Reading a nanobody interface on an SRPBCC family protein

The target is an SRPBCC family protein from Halobacteria, possibly a single domain of it.

Target sequence: MDEPAAPIDEPALEAIRDLAQTHSLVNRIQTEQTGSTLSLLIVDLDRDRYPDQVADVRLEIQWYRNDDYNFHYVEHQSSNRVWQCRWDRHPNSHTTRAHFHPPPDASAADAVADQPPDRHPSALFTRTMANARDRISDLWETVE

The binder is a nanobody, numbered sequentially along its chain, not by an antibody scheme.

Starting sequence: EVQLVESGGGLVQAGGSLRLSCVASGITSGIKFMAWYRQPPGNERDWVATIFLRQIFYADSVKGRFTVSRDNAKNTLYLQMNSLEPEDTATYYCWDIANKIWGQGTLVTVSS

Here is the predicted structure of the unmutated complex.
Amino acid sequence: MDEPAAPIDEPALEAIRDLAQTHSLVNRIQTEQTGSTLSLLIVDLDRDRYPDQVADVRLEIQWYRNDDYNFHYVEHQSSNRVWQCRWDRHPNSHTTRAHFHPPPDASAADAVADQPPDRHPSALFTRTMANARDRISDLWETVE
Amino acid sequence: EVQLVESGGGLVQAGGSLRLSCVASGITSGIKFMAWYRQPPGNERDWVATIFLRQIFYADSVKGRFTVSRDNAKNTLYLQMNSLEPEDTATYYCWDIANKIWGQGTLVTVSS
């Protein structure tokens, strides 16, 4: 049975944007519209915080009024490889509604159950940014 | 190449505890993105837990009873299993997500 798509929660995306604007890892914020409605928040991270092997890095964020969401972390590496993972909440036949797609491919087949501490947009953004900080530290340990 | 060796399995009474170890050798990326799976007798492998950097994800059936930890100096992933139940009886495997490599497994038997 197909569930009707919930509309985008624009106030939730605006709250995330406001948090991102003050975060030290954030370089630039972009938005995409579908018609007149904000549909996607793109948070470009400060690539200078990363080792040279990472050419670009961003978060792509969606949040819906039924508290479904997508937080997609993407690194475009200097080798032309993409390293990505994703925290989702939406119906899933293989695992729980909240789930995580591990790196490097964020493939659907590898999704695992996620138990976020809170379904609040700001809490999930904060968790995702803490993960980005941990990823930066991990990458630098490999270089050093 | 990455190799994974699990240990710590054995026979334990219901309500007891065991700690499993998975020692990774080879390339250093292994214990950053690893998982525990288990295969009950005559059944498919079931996901138990995943460690991704500092995030840890658990199957609902083990949350609150099992804890994943790691020791980077020893390249070892741990699974602390408390409040064991007979349905936890299985061969436990560690899995390197990035390299797609399984360990050999360690058998846990929980008697009622």

The target's site combines a largely nonpolar patch (Trp83, Cys85, Trp87, Phe100, Pro103), a polar helical face (Arg127, Asn131, Asp134, Arg135, Asp138) and a loop from Val112 to Gln115. Nothing here is measured: all structures and outcomes come from computer prediction. Mutations are always in the binder, and each trial is made on and compared with the best design so far, initially the starting one.

Trial 1. Would Phe33His/Thr50Ser/Leu53Arg/Tyr58Glu tighten or loosen the predicted grip on the target?

Result: Loosen it greatly, leaving no reliable pose. In CDR1, Phe33 originally rests on the target's Trp83 and Pro103, while Leu53 in CDR2 lies against its Asp134, Arg135 and Asp138. More polar replacements may spoil this packing, but the four mutations cannot be judged separately.

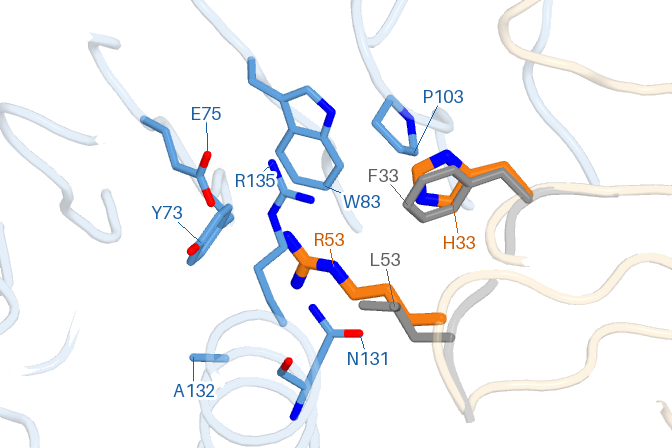
Leu53Arg and Phe33His, laid onto the earlier pose near the target's Trp83, Pro103 and Arg135, with old side chains gray, new ones orange and target residues blue. In every panel, a dashed line is a polar contact in that particular model; the text follows the consensus of the predictions, so the two can differ.

Trial 2. Would Phe57Tyr help or hurt the modelled interaction?

Result: Hurt it badly. Phe57 in CDR2 sits against the target's Phe100, Val112 and Asp114. The mutation adds only a hydroxyl, yet the model cannot place the variant with confidence, so no new contacts are available to explain the loss.

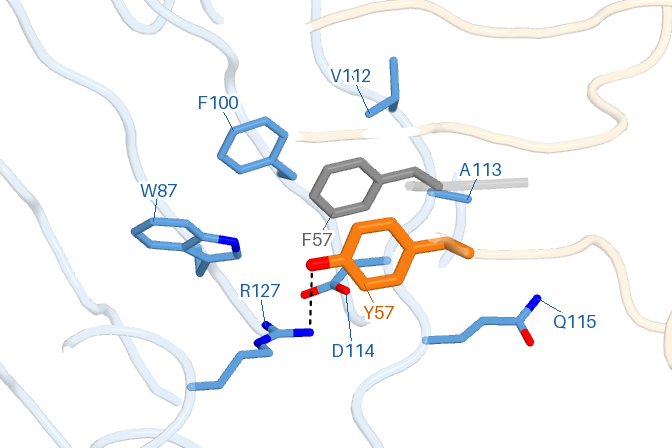
Phe57Tyr near the target's Trp87, Phe100, Val112 and Asp114.

Trial 3. Would Lys32Asn/Thr50Ile/Gln55Arg/Phe57Leu be a stronger or a weaker candidate for binding?

Result: Much weaker, the prediction suggests, and its pose is uncertain. The mutations replace Lys32, which forms a salt bridge with the target's Asp138, and Gln55, which hydrogen-bonds to its Trp87 and Asn131. They also remove the ring at binder position 57. Any of these could contribute.

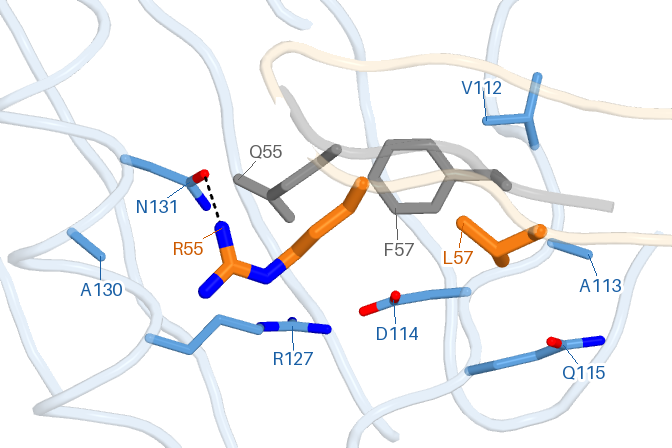
Gln55Arg and Phe57Leu near the target's Val112, Asp114, Arg127 and Asn131.

Trial 4. Hypothetically, would Gln55Tyr make the nanobody worse or better at binding?

Result: Far worse in the model, with no dependable pose. Gln55 in CDR2 fits its flexible amide against the target's Trp87 and Asn131. A bulky, rigid ring may be hard to accommodate there.

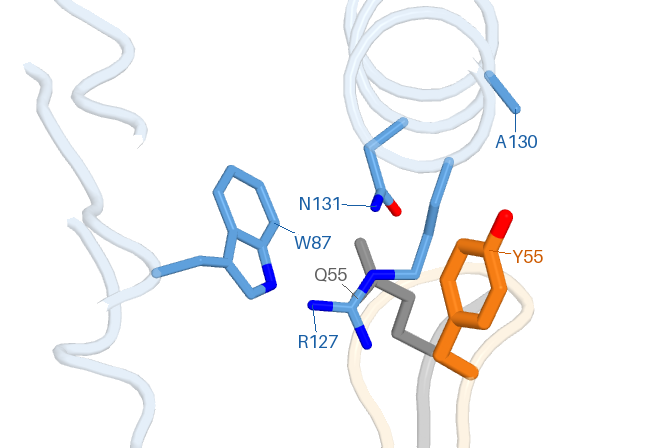
Gln55Tyr near the target's Trp87, Arg127 and Asn131.

Trial 5. How does predicted binding shift, if at all, with Gln55Tyr/Tyr58Asn/Ala59Asn/Lys100His?

Result: It shifts sharply downward, and the pose is again unresolved. In the starting design, Tyr58 bonds to the target's Gln115 through its backbone, while the binder's Ala59 and Lys100 only graze the target. Gln55Tyr is damaging alone, and its companions do not rescue it.

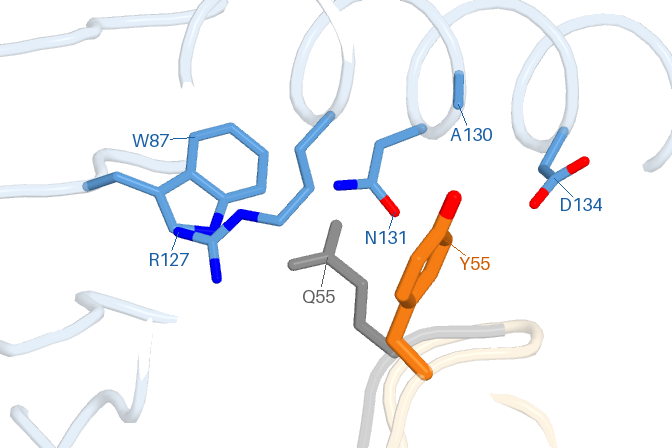
Gln55Tyr near the target's Trp87, Arg127, Asn131 and Asp134.

Trial 6. Does Ala98Leu weaken predicted binding?

Result: No, it strengthens it greatly. Ala98 in CDR3 makes no lasting contact, whereas leucine reaches the target's Pro103. The binder's Phe33 also gains contact with the target's Asp138. The longer side chain probably fills space beside the nonpolar proline ring. This becomes the best design so far.

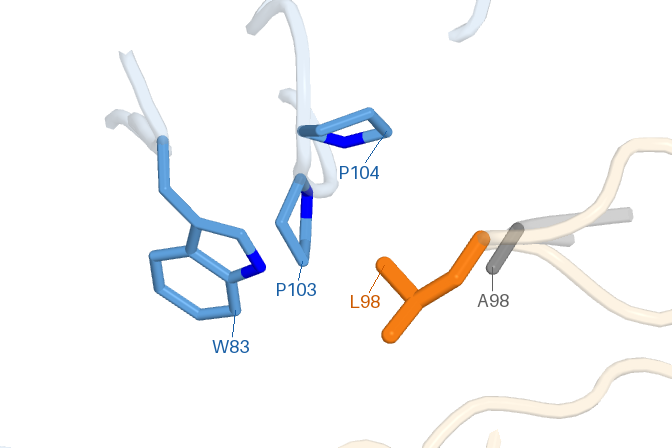
Ala98Leu near the target's Trp83, Pro103 and Pro104.

Trial 7. Would Lys32Arg/Thr50Leu/Leu53Gln/Gln55Arg tighten or loosen the computed grip?

Result: Loosen it severely, with no trustworthy pose. Arginine preserves the charge of Lys32, which now pairs with the target's Asp138 and Glu141. However, Leu53 loses its nonpolar character against the helix, and Gln55 gives way to a longer, charged residue. These two are plausible causes, though neither is isolated.

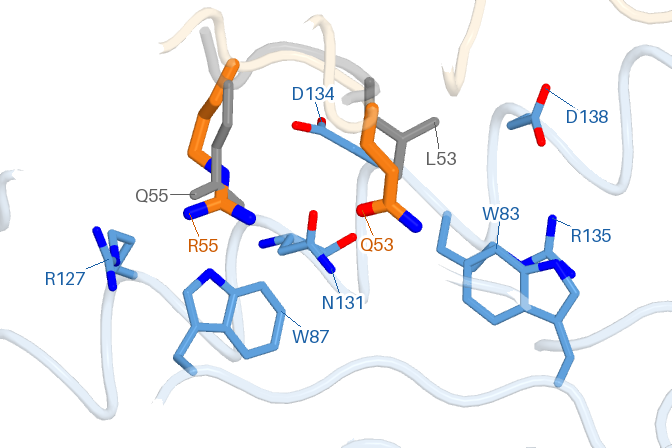
Leu53Gln and Gln55Arg, laid onto the earlier pose near the target's Trp87, Asn131, Asp134 and Arg135.

Trial 8. Would Arg54Lys help or hurt the predicted interaction?

Result: Neither, really. Both side chains at this CDR2 position lie against the target's Asp134 and form a salt bridge with it, so either positive group seems to serve. The mutation is not kept.

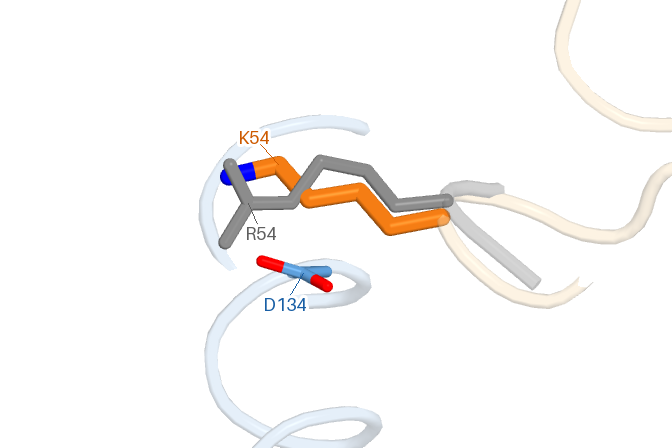
Arg54Lys beside the target's Asp134.

Trial 9. Would Phe57Ile be a stronger or a weaker candidate in the model?

Result: Much weaker, it seems. Isoleucine touches the target's Gln115 but gives up its Phe100, Val112 and Asp114. The binder's Ile97 picks up the target's Pro102, while Phe33 loses the target's Asp138 and Gln55 its bond to the target's Trp87. A branched side chain apparently cannot cover this surface as a flat ring does.

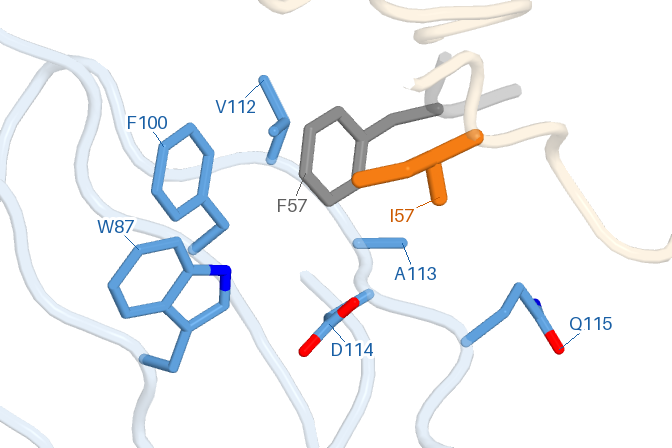
Phe57Ile near the target's Phe100, Val112, Asp114 and Gln115.

Trial 10. Would Leu53Phe make predicted binding worse or better?

Result: Far worse. Phenylalanine meets the same target residues as leucine: Asp134, Arg135 and Asp138. Elsewhere, the binder's Gln55 gains contacts with the target's Arg127 and Asn131, while Phe33 and Leu98 lose its Asp138 and Pro103, respectively. The larger ring may nudge the binder out of position, though these contacts do not fully explain so large a drop.

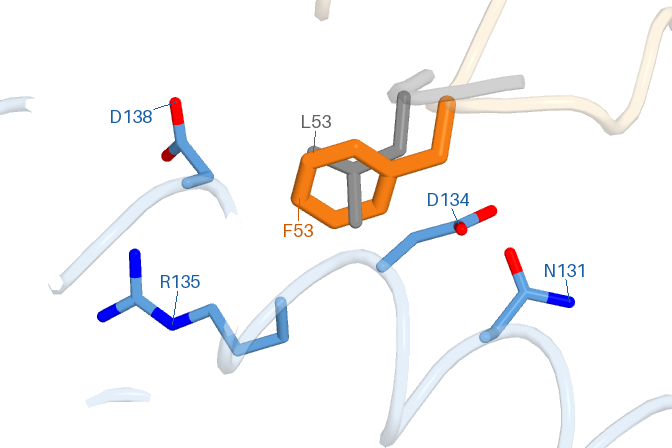
Leu53Phe near the target's Asp134, Arg135 and Asp138.

Trial 11. How does computed binding shift, if at all, with Phe33Leu?

Result: It hardly shifts. Leucine keeps the target's Pro103 but lets go of its Trp83 and Asp138. The binder's Phe52 and Leu98 also lose the target's Trp87 and Pro103, respectively. Evidently, not every lost contact carries a cost. Phe33 stays.

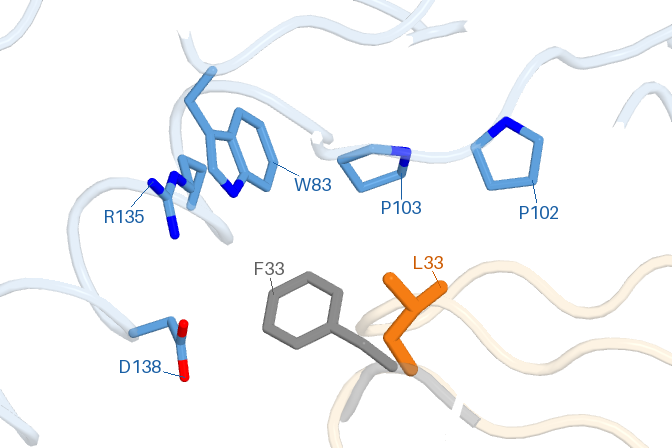
Phe33Leu near the target's Trp83, Pro103 and Asp138.

Trial 12. Does Phe52Tyr/Arg54Tyr/Tyr58Phe/Leu98Val weaken modelled binding?

Result: Yes, it is weaker. Phe52 in CDR2 spans the nonpolar patch. Tyrosine there loses the target's Trp83 and hydrogen-bonds to its Asn131, a bond the binder's Gln55 loses. Tyr54 cannot form the salt bridge to the target's Asp134, and the shorter Val98 touches the target's Trp83 instead of Pro103. Phe58 retains the backbone bond. The lost charge pair and altered packing may share responsibility.

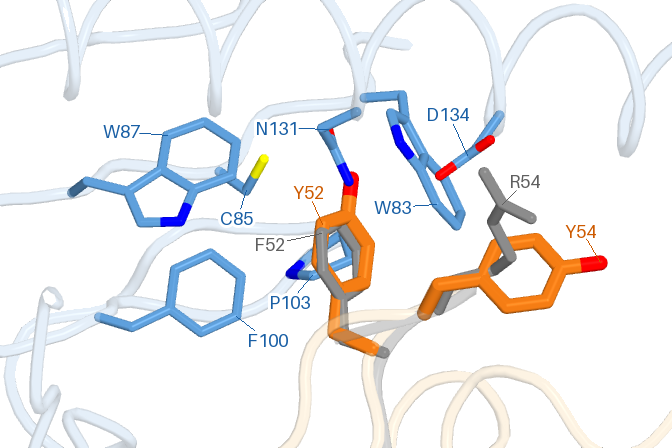
Phe52Tyr and Arg54Tyr near the target's Trp83, Trp87, Asn131 and Asp134.

Trial 13. Would Phe33Tyr/Arg54Lys/Phe57Tyr/Asn99Lys tighten or loosen the predicted grip?

Result: Tighten it. Tyr33 keeps the ring's packing and adds hydrogen bonds to the target's Arg135 and Asp138, which suits a position between nonpolar and charged surfaces. Tyr57 stays on the target's Phe100 and Asp114, leaves its Val112, and bonds to its Trp87 in place of the binder's Gln55. Lys54 keeps the salt bridge, and Lys99 has no stable contact. The new bonds may explain the gain, but no mutation earns sole credit. Phe57Tyr fares badly alone in trial 2, so its effect appears to depend on context. All four mutations carry forward.

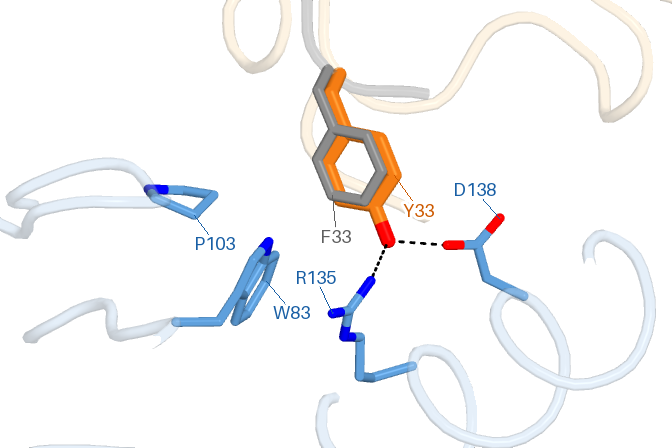
Phe33Tyr near the target's Trp83, Pro103, Arg135 and Asp138.

Trial 14. Would Ser29Ala/Gly30Asn/Lys32Asn/Ile56Leu help or hurt the computed interaction?

Result: Help. In CDR1, Asn30 and Asn32 both hydrogen-bond to the target's Asp138, while Lys32's salt bridges disappear. Neither Ala29 nor Leu56 holds a steady contact. Amides are suitable donors for a carboxylate and may account for the gain, although the mutations are tested only as a group. This is now the best design so far.

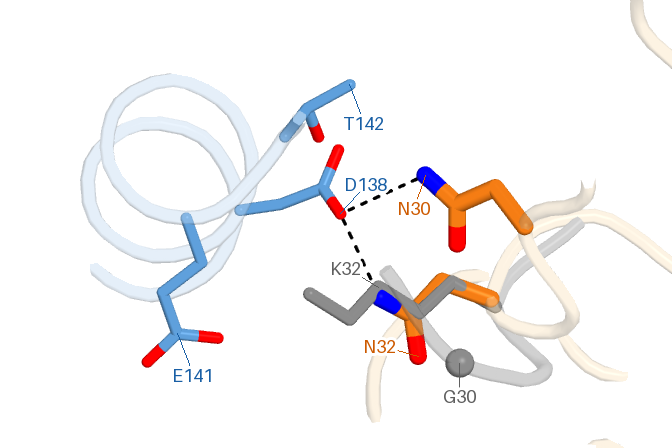
Lys32Asn and Gly30Asn near the target's Asp138, Glu141 and Thr142.

Trial 15. Would Thr50Leu/Phe52Ser/Tyr58His/Leu98His be a stronger or a weaker candidate by prediction?

Result: Weaker, it seems. Of Phe52's broad footprint, serine retains only the target's Phe100. His98 bonds to the target's Trp83 but gives up its Pro103 and Pro104, both covered by Leu98 in the best design so far. The binder's Asn30 also loses its bond. His58 keeps the backbone bond, and Leu50 gains packing on the target's Phe100, Pro102 and Val112, but this probably cannot replace the lost nonpolar coverage.

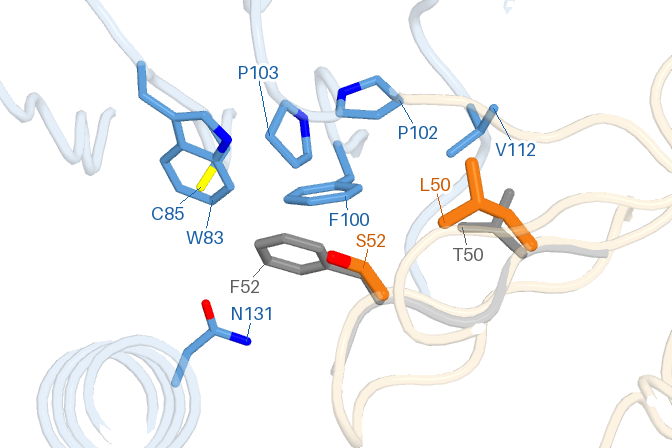
Phe52Ser and Thr50Leu near the target's Trp83, Phe100, Pro102 and Val112.

Trial 16. Would Thr28Gly/Ile31Thr/Asn32Lys/Lys99Arg make modelled binding worse or better?

Result: Neither better nor worse. Lys32 trades asparagine's hydrogen bond for salt bridges with the target's Asp138 and Glu141, and the other positions have no regular contact before or after. This acidic edge seems to accept either partner. The mutations are not kept.

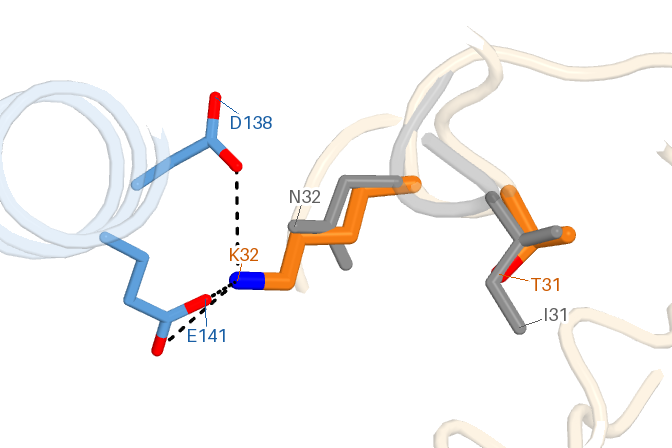
Asn32Lys and Ile31Thr near the target's Asp138 and Glu141.

Trial 17. How does predicted binding shift, if at all, with Thr28Gly/Ile31Thr/Asn32Lys/Tyr57Phe?

Result: It stays about level. Lys32 again forms its salt bridges. Phe57 cannot hydrogen-bond to the target's Trp87 but packs against it, along with the target's Phe100, Val112 and Asp114. The ring seems to matter more than the hydroxyl. These mutations are not kept either.

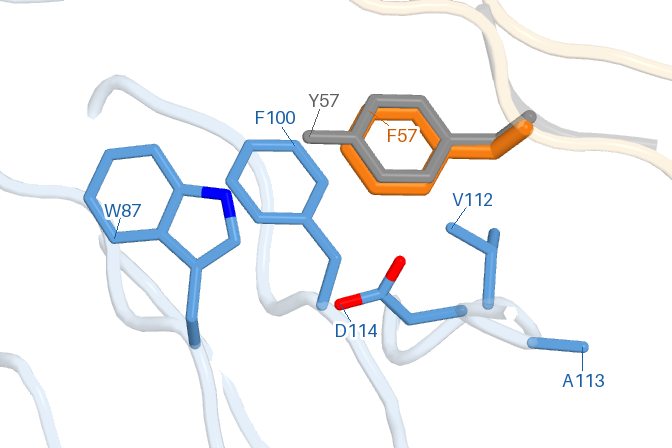
Tyr57Phe near the target's Trp87, Phe100, Val112 and Asp114.

The best design overall comes from trial 14 and carries Ser29Ala/Gly30Asn/Lys32Asn/Phe33Tyr/Arg54Lys/Ile56Leu/Phe57Tyr/Ala98Leu/Asn99Lys. It is predicted to bind far better than the start, with a confidently modelled interface.

Final sequence: EVQLVESGGGLVQAGGSLRLSCVASGITANINYMAWYRQPPGNERDWVATIFLKQLYYADSVKGRFTVSRDNAKNTLYLQMNSLEPEDTATYYCWDILKKIWGQGTLVTVSS

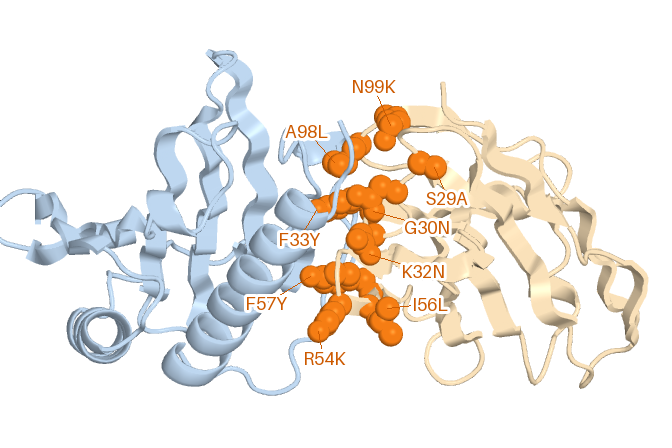
The whole final complex, with the target pale blue, the binder pale orange and side chains that differ from the start as orange spheres.

The predictions favor a binder that covers the target's nonpolar patch with Phe52, an aromatic ring at 57 and Leu98, the clearest single gain. Along the target's helix, they favor Leu53, a positive residue at 54 facing Asp134, and partners for Asp138: Asn30, Tyr33 and either asparagine or lysine at 32. Support for Asn30 and Tyr33 comes only from grouped mutations. The binder's Trp47, Tyr58 backbone, Asp60 and Lys63 hold the target's Val112 to Gln115 loop.

The predictions argue against phenylalanine at binder position 53, tyrosine at 55 and isoleucine at 57. Less directly, they disfavor polar residues at 53, arginine at 55, serine at 52 and losing the charge at 54. Tyrosine at 57 calls for care, since it fares well only alongside other mutations.